# Binding a greasy, acid-edged patch on a bacterial thymidylate kinase

Q: What chemical problem does this site pose?

A: The target is thymidylate kinase from an unclassified Acidobacteriota bacterium, an enzyme that helps make the building blocks of DNA. The patch in question is mostly helical and mostly greasy, with leucines, alanines, valines and an isoleucine, but glutamates line its edges. A binder must therefore cover shallow hydrophobic ground while staying on good terms with negative charge.

Target sequence: MENSLKYPGKLITLEGLDGCGKSTQVALEAERLRHSGFPVTVTREPGGTAVGQQVRDIVLHAERDAVTPLAELALMFAARAEHIEQVILPALRAGELVLCDRFTDSSVAYQGYGRGIPWEVIGSLENLLCQGVRPDLTVILEIDPATGVIRTGHRNRAASESATRFEQEGIEFFDRVRQGYREIARREPDRVRLVNGQGSIAEVHERVQQVVDEFLKAAGKRAVSQFEQGADFP

Starting binder, 82 residues: SREELAEEAQRALEEESDPDELAEVFERLVDELEDDDDLSERDRKVLRALRKAFDKFPKSSKVLRAIVVVARFILKRQIRRR

The two are predicted to dock like this:
């Protein structure tokens, strides 16, 4: 029941298990929305800010022993705060649609439901660092956990130190995360939509675009035809 | 006392405290915890990671607030273990 900041833009986030196709769907949806005349910023977490990269480097350089979930959570929220200030808020204030691959729901799903970190800590970090920025719509792409484990192995090799532990978490961890996403959707059905992420890229995108279009219609956002000037501004 | 330190940390987090105040609170939290013979090795690893973040970003309010939250959480957990 928390109030969100009011701004002319909208924050749309994509969530789901690793390997669910979020980045592909973000790219397709961004292209579609831009061709429809919406100004769109595409971003992701962990973000591409200089501070965010330095935070990730600290986590990686501490990898002789595992970075604990609490330390990782703190550092990820600090990076998130920078990402909000430098990328997300400016775009929202400019009236853009922001499509973000992962946001605070990832922390709730993975660190909360997956790792058992108490809600008190996650809530404190969000309240203190996110400036009241909440997703206006979250699309969760649901896949089976076995698919997520396989795709995580490939992605985590690029990050090297977390790949082994993530691969060793096994299906039980990813099932807890999946159930966490289901609970997030149950608790906030007006903001969060579960979408079947199984099927071809085109089939999944059709489901994503339908949800996004319903959201934009309800929010009063209108696409501008590229053959018309911006006559819908008054 | 530990309880007073935890409350001081909460007030610093709730106010728009400058980085020097947050840094001082962080250092006091970590010092108190490092002196705790009952602190788990897992929590000692957390404190080391928080110190590395502190050393890298000593003036970042965002980093300082995050690491104070976690250090305070660990302190409160140690208080409850009595």
């Amino acid at each position: 029941m928390e109030n969100s900041l009011k701004y002319p833009g909208k924050l749309i986030t994509l969530e789901g298990l690793d390997g669910c196709g979020k980045s592909t769907q973000v790219a397709l949806e961004a292209e579609r929305l831009r061709h429809s005349g919406f100004p769109v910023t595409v971003t992701r977490e962990p973000g591409g800010t200089a501070v965010g990269q330095q935070v990730r480097d600290i986590v990686l350089h501490a990898e002789r022993d595992a970075v604990t979930p609490l330390a990782e959570l703190a550092l990820m929220f600090a990076a998130r705060a920078e990402h909000i200030e430098q990328v997300i808020l400016p775009a929202l204030r400019a009236g853009e649609l922001v499509l973000c691959d992962r946001f605070t729901d990832s922390s709730v799903a993975y660190q909360g439901y997956g790792r058992g970190i108490p809600w008190e800590v996650i809530g404190s970090l969000e309240n203190l660092l996110c400036q009241g920025v909440r997703p206006d719509l979250t699309v969760i792409l649901e896949i089976d956990p076995a698919t997520g484990v396989i795709r995580t192995g490939h992605r985590n090799r690029a990050a090297s130190e977390s790949a082994t532990r993530f691969e060793q978490e096994g299906i039980e961890f990813f099932d807890r995360v999946r159930q966490g996403y289901r609970e997030i959707a149950r608790r906030e059905p007006d903001r969060v939509r579960l979408v079947n992420g199984q099927g071809s890229i085109a089939e999944v995108h059709e489901r994503v675009q339908q949800v996004v279009d319903e959201f934009l219609k309800a929010a009063g956002k209108r696409a501008v035809s590229q053959f018309e000037q911006g006559a819908d501004f008054p | 006392s530990r309880e007073e330190l935890a409350e001081e940390a909460q007030r610093a987090l709730e106010e728009e405290s400058d980085p020097d105040e947050l840094a001082e609170v962080f250092e006091r939290l970590v010092d108190e915890l490092e002196d705790d013979d009952d602190l788990s090795e897992r929590d000692r690893k957390v404190l080391r990671a928080l110190r590395k973040a502190f050393d890298k970003f000593p003036k970042s309010s965002k980093v300082l607030r995050a690491i104070v939250v976690v250090a305070r959480f660990i302190l409160k957990r140690q208080i409850r273990r009595r």

Q: How does the starting binder sit there?

A: Its helices 3 and 4 do most of the work. On helix 3, V46 and L50 lie over the target's L70 and A71 region, and F57, in the loop that follows, reaches the target's V51, Q54, V55 and I58. On helix 4, A66, V69, V70 and F73 cover more of the greasy surface, while K62 and K76 pair with target glutamates. Helix 1 adds L13, against the target's L128. The structures and binding effects described here are computed, not measured in a laboratory, and whether any of these designs really binds is unknown.

## Helix 1, the far end of helix 4, and the start of helix 3

Q: What happens to the starting design with L13Q + I74F?

A: The binder's L13 rests on the target's L128, and I74, on helix 4, only grazes the target's L70. This candidate is expected to reduce affinity, so the starting design remains the best design so far. Neither Q13 nor F74 is placed dependably in the model. Swapping a greasy side chain for a polar one beside a leucine may contribute, but the two changes come together and the blame can't be divided.

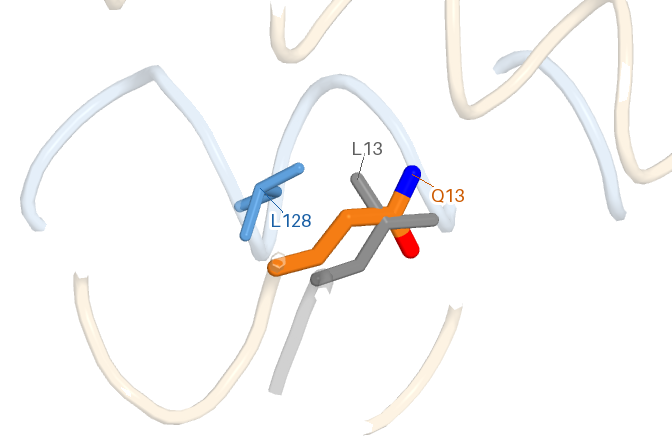
L13Q in close-up, with the old side chain gray, the new one orange and the target's L128 blue. Only one of the repeated predictions is pictured each time, with dashes for its possible hydrogen bonds; the text goes by what most predictions agree on, which may be fewer bonds.

Q: Does the positive charge on helix 3 work better as K45R?

A: K45 sits lightly beside the target's D65 and T68. The candidate is expected to leave affinity about where it was, and K45 stays. R45 does form a side-chain hydrogen bond to the backbone of the target's D65. Since both residues carry a positive charge, the change probably alters little that matters here.

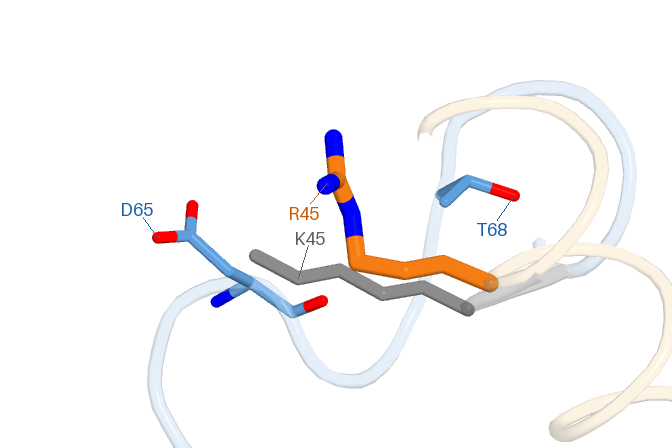
K45R beside the target's D65 and T68.

## Helix 4 over the target's alanines

Q: What does A66P do in helix 4?

A: The binder's A66 is a small residue resting against the target's A74. With proline there, the design is expected to reduce affinity, and A66 is kept. The model gives P66 no reliable position. Proline generally fits poorly inside a helix, which is a likely reason.

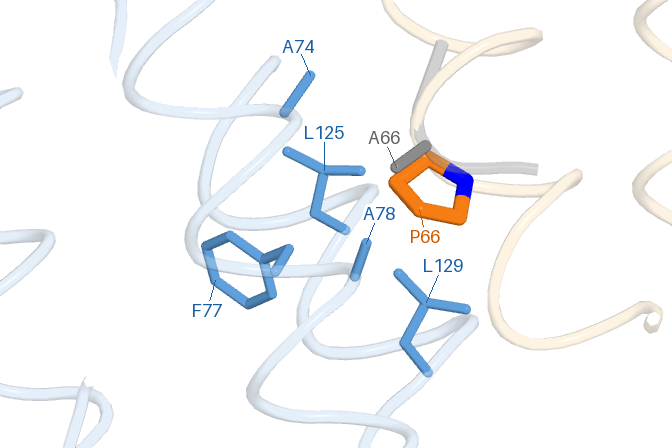
A66P with the target's A74, F77, A78, L125 and L129.

Q: And A66Y, at the same place?

A: The starting point is again A66 against the target's A74. This candidate is expected to reduce affinity by a large margin, so the alanine survives once more. Y66 has no trustworthy placement either. Tyrosine is far bulkier than alanine, and the likely trouble is a lack of room between the helix and the target.

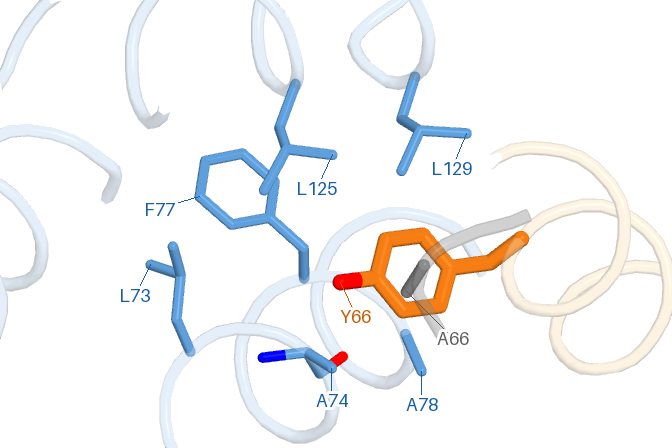
A66Y with the target's L73, A74, F77, A78, L125 and L129.

Q: One position earlier, can the charge be reversed with R65E?

A: The binder's R65 lies along the target's L128, and its side chain hydrogen-bonds to that residue's backbone. The swap is expected to make no real difference to affinity, and R65 stays. E65 loses the hydrogen bond but still rests on L128, while the binder's A53 gains contact with the target's L75. The retained contact with L128 may be what keeps the balance.

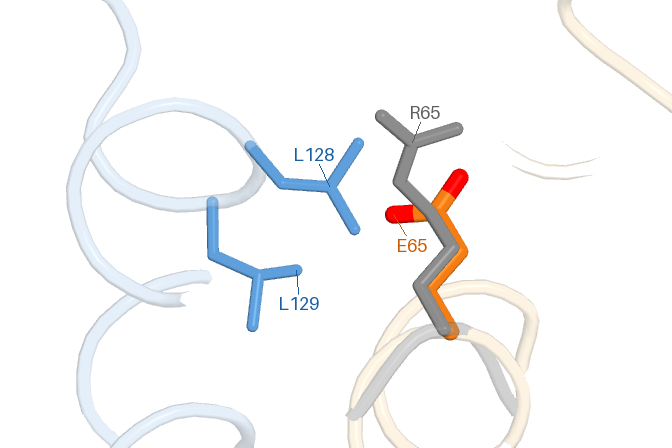
R65E beside the target's L128 and L129.

## Helix 3 across I58, A71 and L75

Q: Would an aromatic ring help at K52F?

A: K52 is at the margin of the interface, in slight contact with the target's I58 and A62. The candidate is expected to reduce affinity, and K52 is retained. The model cannot settle where F52 goes. A large greasy ring without a clear partner is probably a poor trade for a charged side chain at this edge.

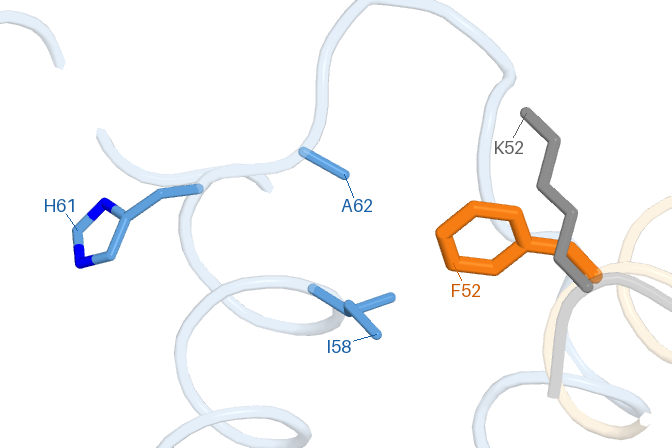
K52F near the target's I58, H61 and A62.

Q: What about an aromatic ring at L50F?

A: The binder's L50 covers the target's A71. With phenylalanine, the design is expected to enhance affinity, and it becomes the best design so far, carrying F50 forward. F50 reaches both A71 and A74 of the target. Elsewhere, the binder's R42 now touches the target's T68, and I74 settles on L70. The likely reason is size: a broader greasy side chain can cover more of a surface made shallow by alanines.

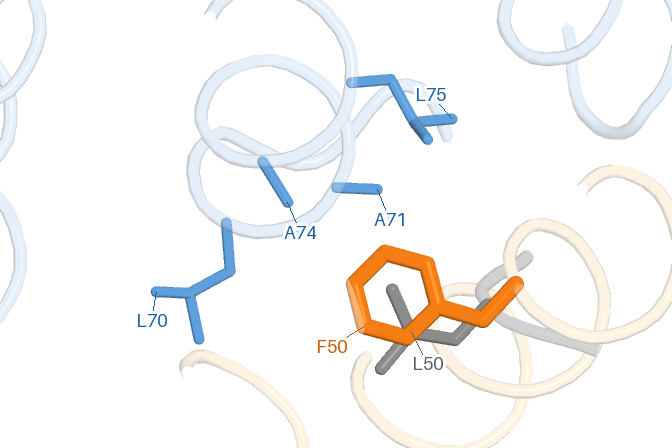
L50F over the target's L70, A71, A74 and L75.

Q: With F50 in place, what does A53F add one turn further along?

A: A53 is too short to do more than brush the target's I58 and L75. This change, too, is expected to enhance affinity, so the best design so far now holds F50 and F53. F53 lies against the target's A71 and L75. The binder's V69 and F73 pick up S124 and E120, although R42 lets go of T68 and V46 of A71. Filling space that alanine left open is the plausible gain.

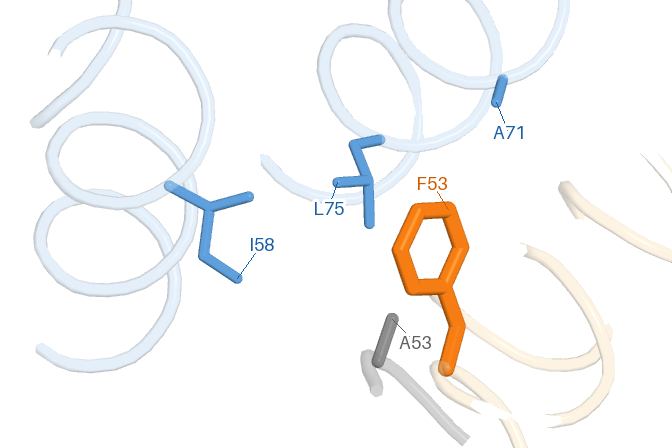
A53F with the target's I58, A71 and L75.

## Helix 4 and the loop before it

Q: In this new setting, is there room for A66V?

A: The binder's A66 now touches both A74 and A78 of the target. Valine is expected to reduce affinity strongly, and A66 is kept. V66 has no dependable placement. It adds only a little bulk, so the fit here seems to be tight.

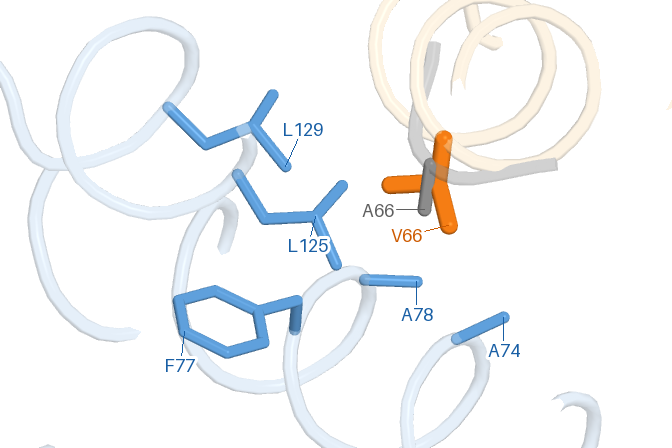
A66V with the target's A74, F77, A78, L125 and L129.

Q: What follows from K45H + F57M?

A: K45 contacts the target's T68, and F57, in the loop between helices 3 and 4, lies against the target's Q54. The pair is expected to reduce affinity greatly, so both original residues remain. Neither H45 nor M57 is confidently positioned. Losing the aromatic ring at 57 could matter, as could losing lysine's full charge at 45, but nothing here separates the two.

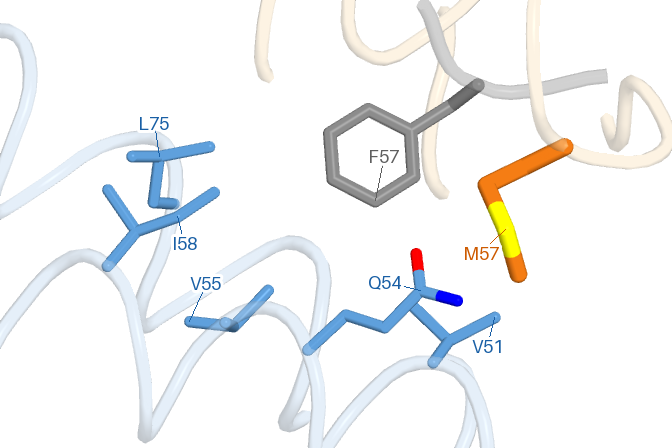
F57M with the target's V51, Q54, V55, I58 and L75.

Q: Can a polar side chain replace the ring in F73Q?

A: The binder's F73 is surrounded by the target's L70, P118, E120 and V121. The candidate is expected to reduce affinity sharply, and F73 stays. Q73 finds no reliable position in the model. Glutamine offers no aromatic ring and far less greasy surface, a poor match for L70, P118 and V121.

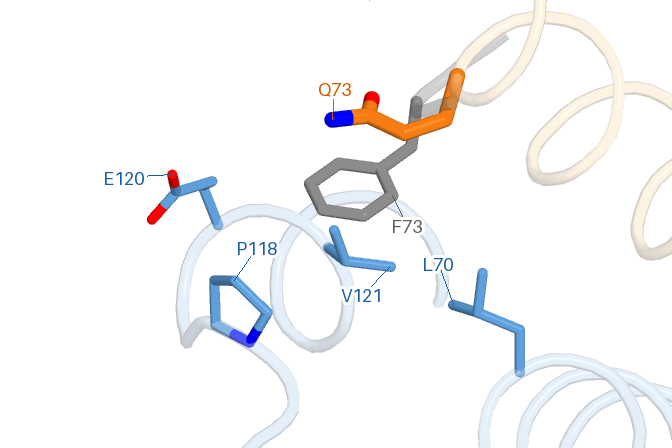
F73Q with the target's L70, P118, E120 and V121.

Q: Is R65D equivalent to the earlier glutamate at this position?

A: In the best design so far, R65 hydrogen-bonds to the backbone of the target's L128 and leans on L129. Aspartate is expected to reduce affinity by a wide margin, so R65 is kept. D65 still touches L128 and L129, but the hydrogen bond is gone and the binder's V69 loses S124. These contacts don't explain why aspartate fares so much worse than glutamate did, and the two were tried in different versions of the binder.

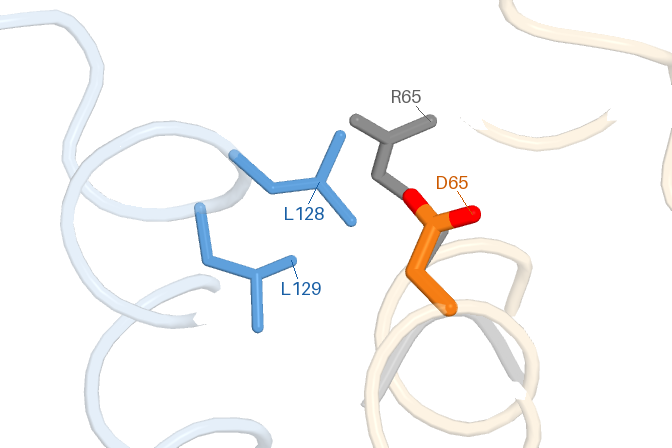
R65D beside the target's L128 and L129.

## Helices 3 and 4 side by side

Q: What do two small polar residues do in V46T + A66S?

A: V46 touches the target's T68 and L70, while A66 sits against A74 and A78. The candidate is expected to enhance affinity by a large margin. It becomes the best design so far, now holding T46, F50, F53 and S66. T46 hydrogen-bonds to the target's T68 and keeps L70. S66 keeps both alanines and adds a side-chain hydrogen bond to the backbone of A74. R42 regains T68, while K62 gives up its packing against E85. New polar contacts at little cost in size are a reasonable explanation, but this candidate alone can't say which change matters more.

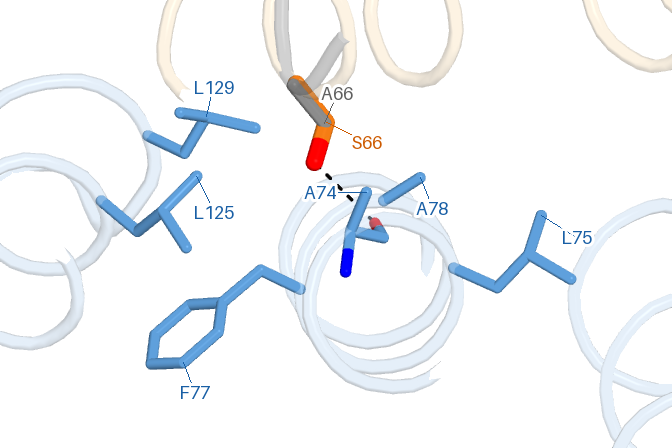
A66S with the target's A74, L75, F77, A78, L125 and L129.

## Helix 1 beside L128

Q: Does a positive charge help in Q10K?

A: The binder's Q10 has only a fleeting contact with the target's L128. The change is expected to leave affinity essentially as it was, and Q10 stays. K10 holds no lasting contact with the target, though the binder's K76 now forms a salt bridge with E120. Position 10 is probably too marginal to have much influence.

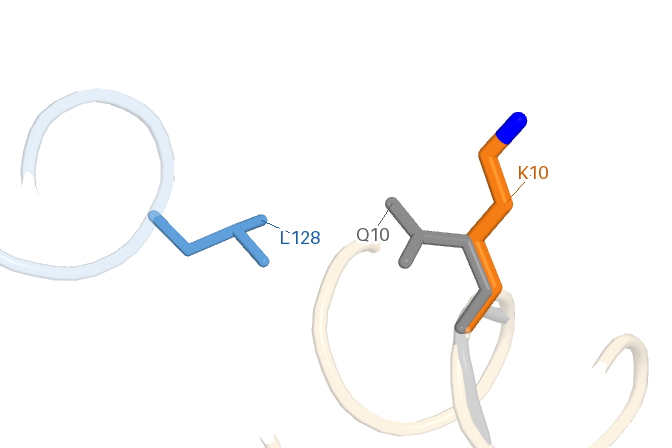
Q10K near the target's L128.

Q: Then what of the opposite charge, Q10E?

A: The starting contact is the same light one with L128. Again no meaningful shift in affinity is expected, and Q10 remains. E10 has no steady partner on the target, and the K76 to E120 salt bridge appears here as well. Because either charge gives the same result, charge at position 10 seems to count for little.

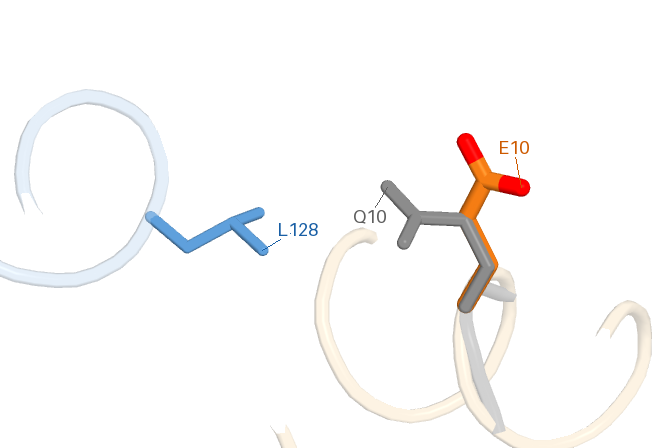
Q10E near the target's L128.

## The acidic edge and the alanine pair

Q: Facing the target's glutamates, is K62R any different?

A: The binder's K62 lies over the target's A78, A81 and E82 and forms a salt bridge with E85. Arginine is expected to keep affinity level, so K62 stays. R62 retains all of those contacts, and its backbone also hydrogen-bonds to E82. Keeping the positive charge probably keeps the role.

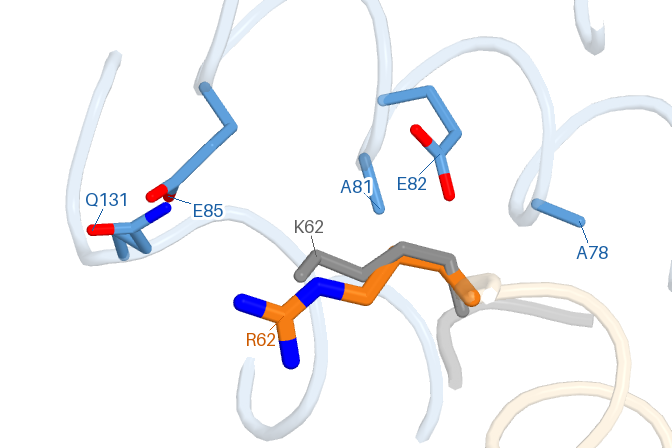
K62R with the target's A78, A81, E82, E85 and Q131.

Q: How much does the serine hydroxyl contribute? S66A removes it.

A: S66 touches the target's A74 and A78 and hydrogen-bonds to the backbone of A74. Taking the hydroxyl away is expected to change affinity hardly at all, and S66 is retained. A66 still rests on both alanines, without the hydrogen bond. This version differs from the earlier F50 and F53 design only by T46, so most of the large predicted gain seen with V46T + A66S seems to come from T46.

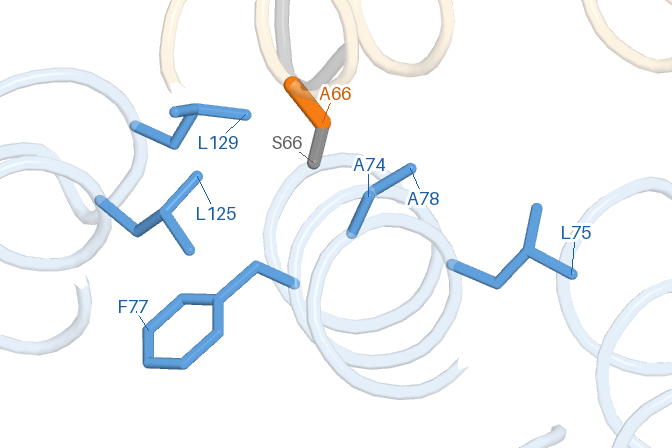
S66A with the target's A74, L75, F77, A78, L125 and L129.

Q: Finally, what if the charge at the acidic edge is reversed with K62D?

A: K62 has the contacts just described, including its salt bridge with the target's E85. Even so, the reversal is expected to have no clear effect on affinity, and K62 is kept. D62 loses the salt bridge and sits near the like charge of E82, but its side chain hydrogen-bonds to E82's backbone. The binder's V69 also loses L128. The new hydrogen bond may offset some of the cost, though the contacts don't fully account for so even a result.

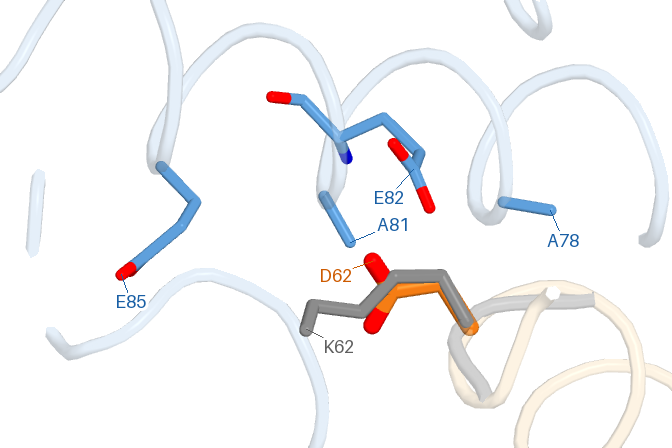
K62D with the target's A78, A81, E82 and E85.

## The finished interface

Q: Which design comes out on top?

A: It is the one carrying V46T, L50F, A53F and A66S, with a predicted affinity far better than that of the starting design.

Final binder: SREELAEEAQRALEEESDPDELAEVFERLVDELEDDDDLSERDRKTLRAFRKFFDKFPKSSKVLRSIVVVARFILKRQIRRR

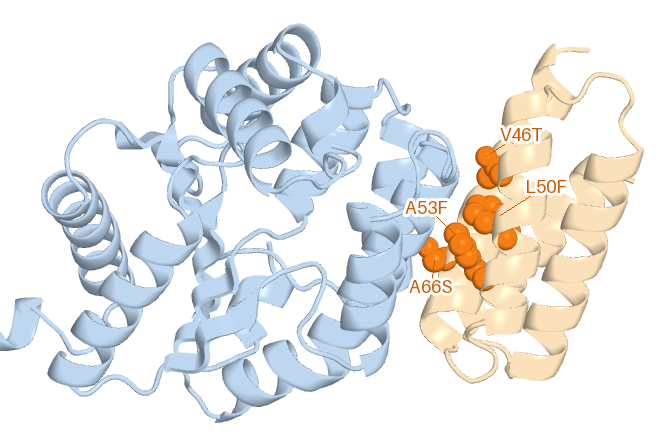
The whole final complex, with the target pale blue, the binder pale orange, and the side chains that differ from the start shown as orange spheres.

Q: What does this target want from a binder?

A: The predictions favor broad aromatic side chains on helix 3 at positions 50 and 53, where they cover the target's A71, A74 and L75. They also favor threonine at 46, which can hydrogen-bond to T68 while still touching L70. On helix 4, position 66 needs something small: alanine and serine come out alike, whereas valine, tyrosine and proline all lose. Position 73 favors phenylalanine over glutamine in its greasy pocket.

Some advice is less certain. Arginine at 65 is a safe choice, since aspartate is predicted to be costly although glutamate was tolerated in an earlier version. Keeping L13 and F57 seems prudent, but each was changed only alongside another residue. Positions 10 and 62 tolerate either charge in these predictions, so a salt bridge at the acidic edge looks optional. An aromatic ring is not welcome everywhere on helix 3, either: at 52, on the margin, it is predicted to hurt.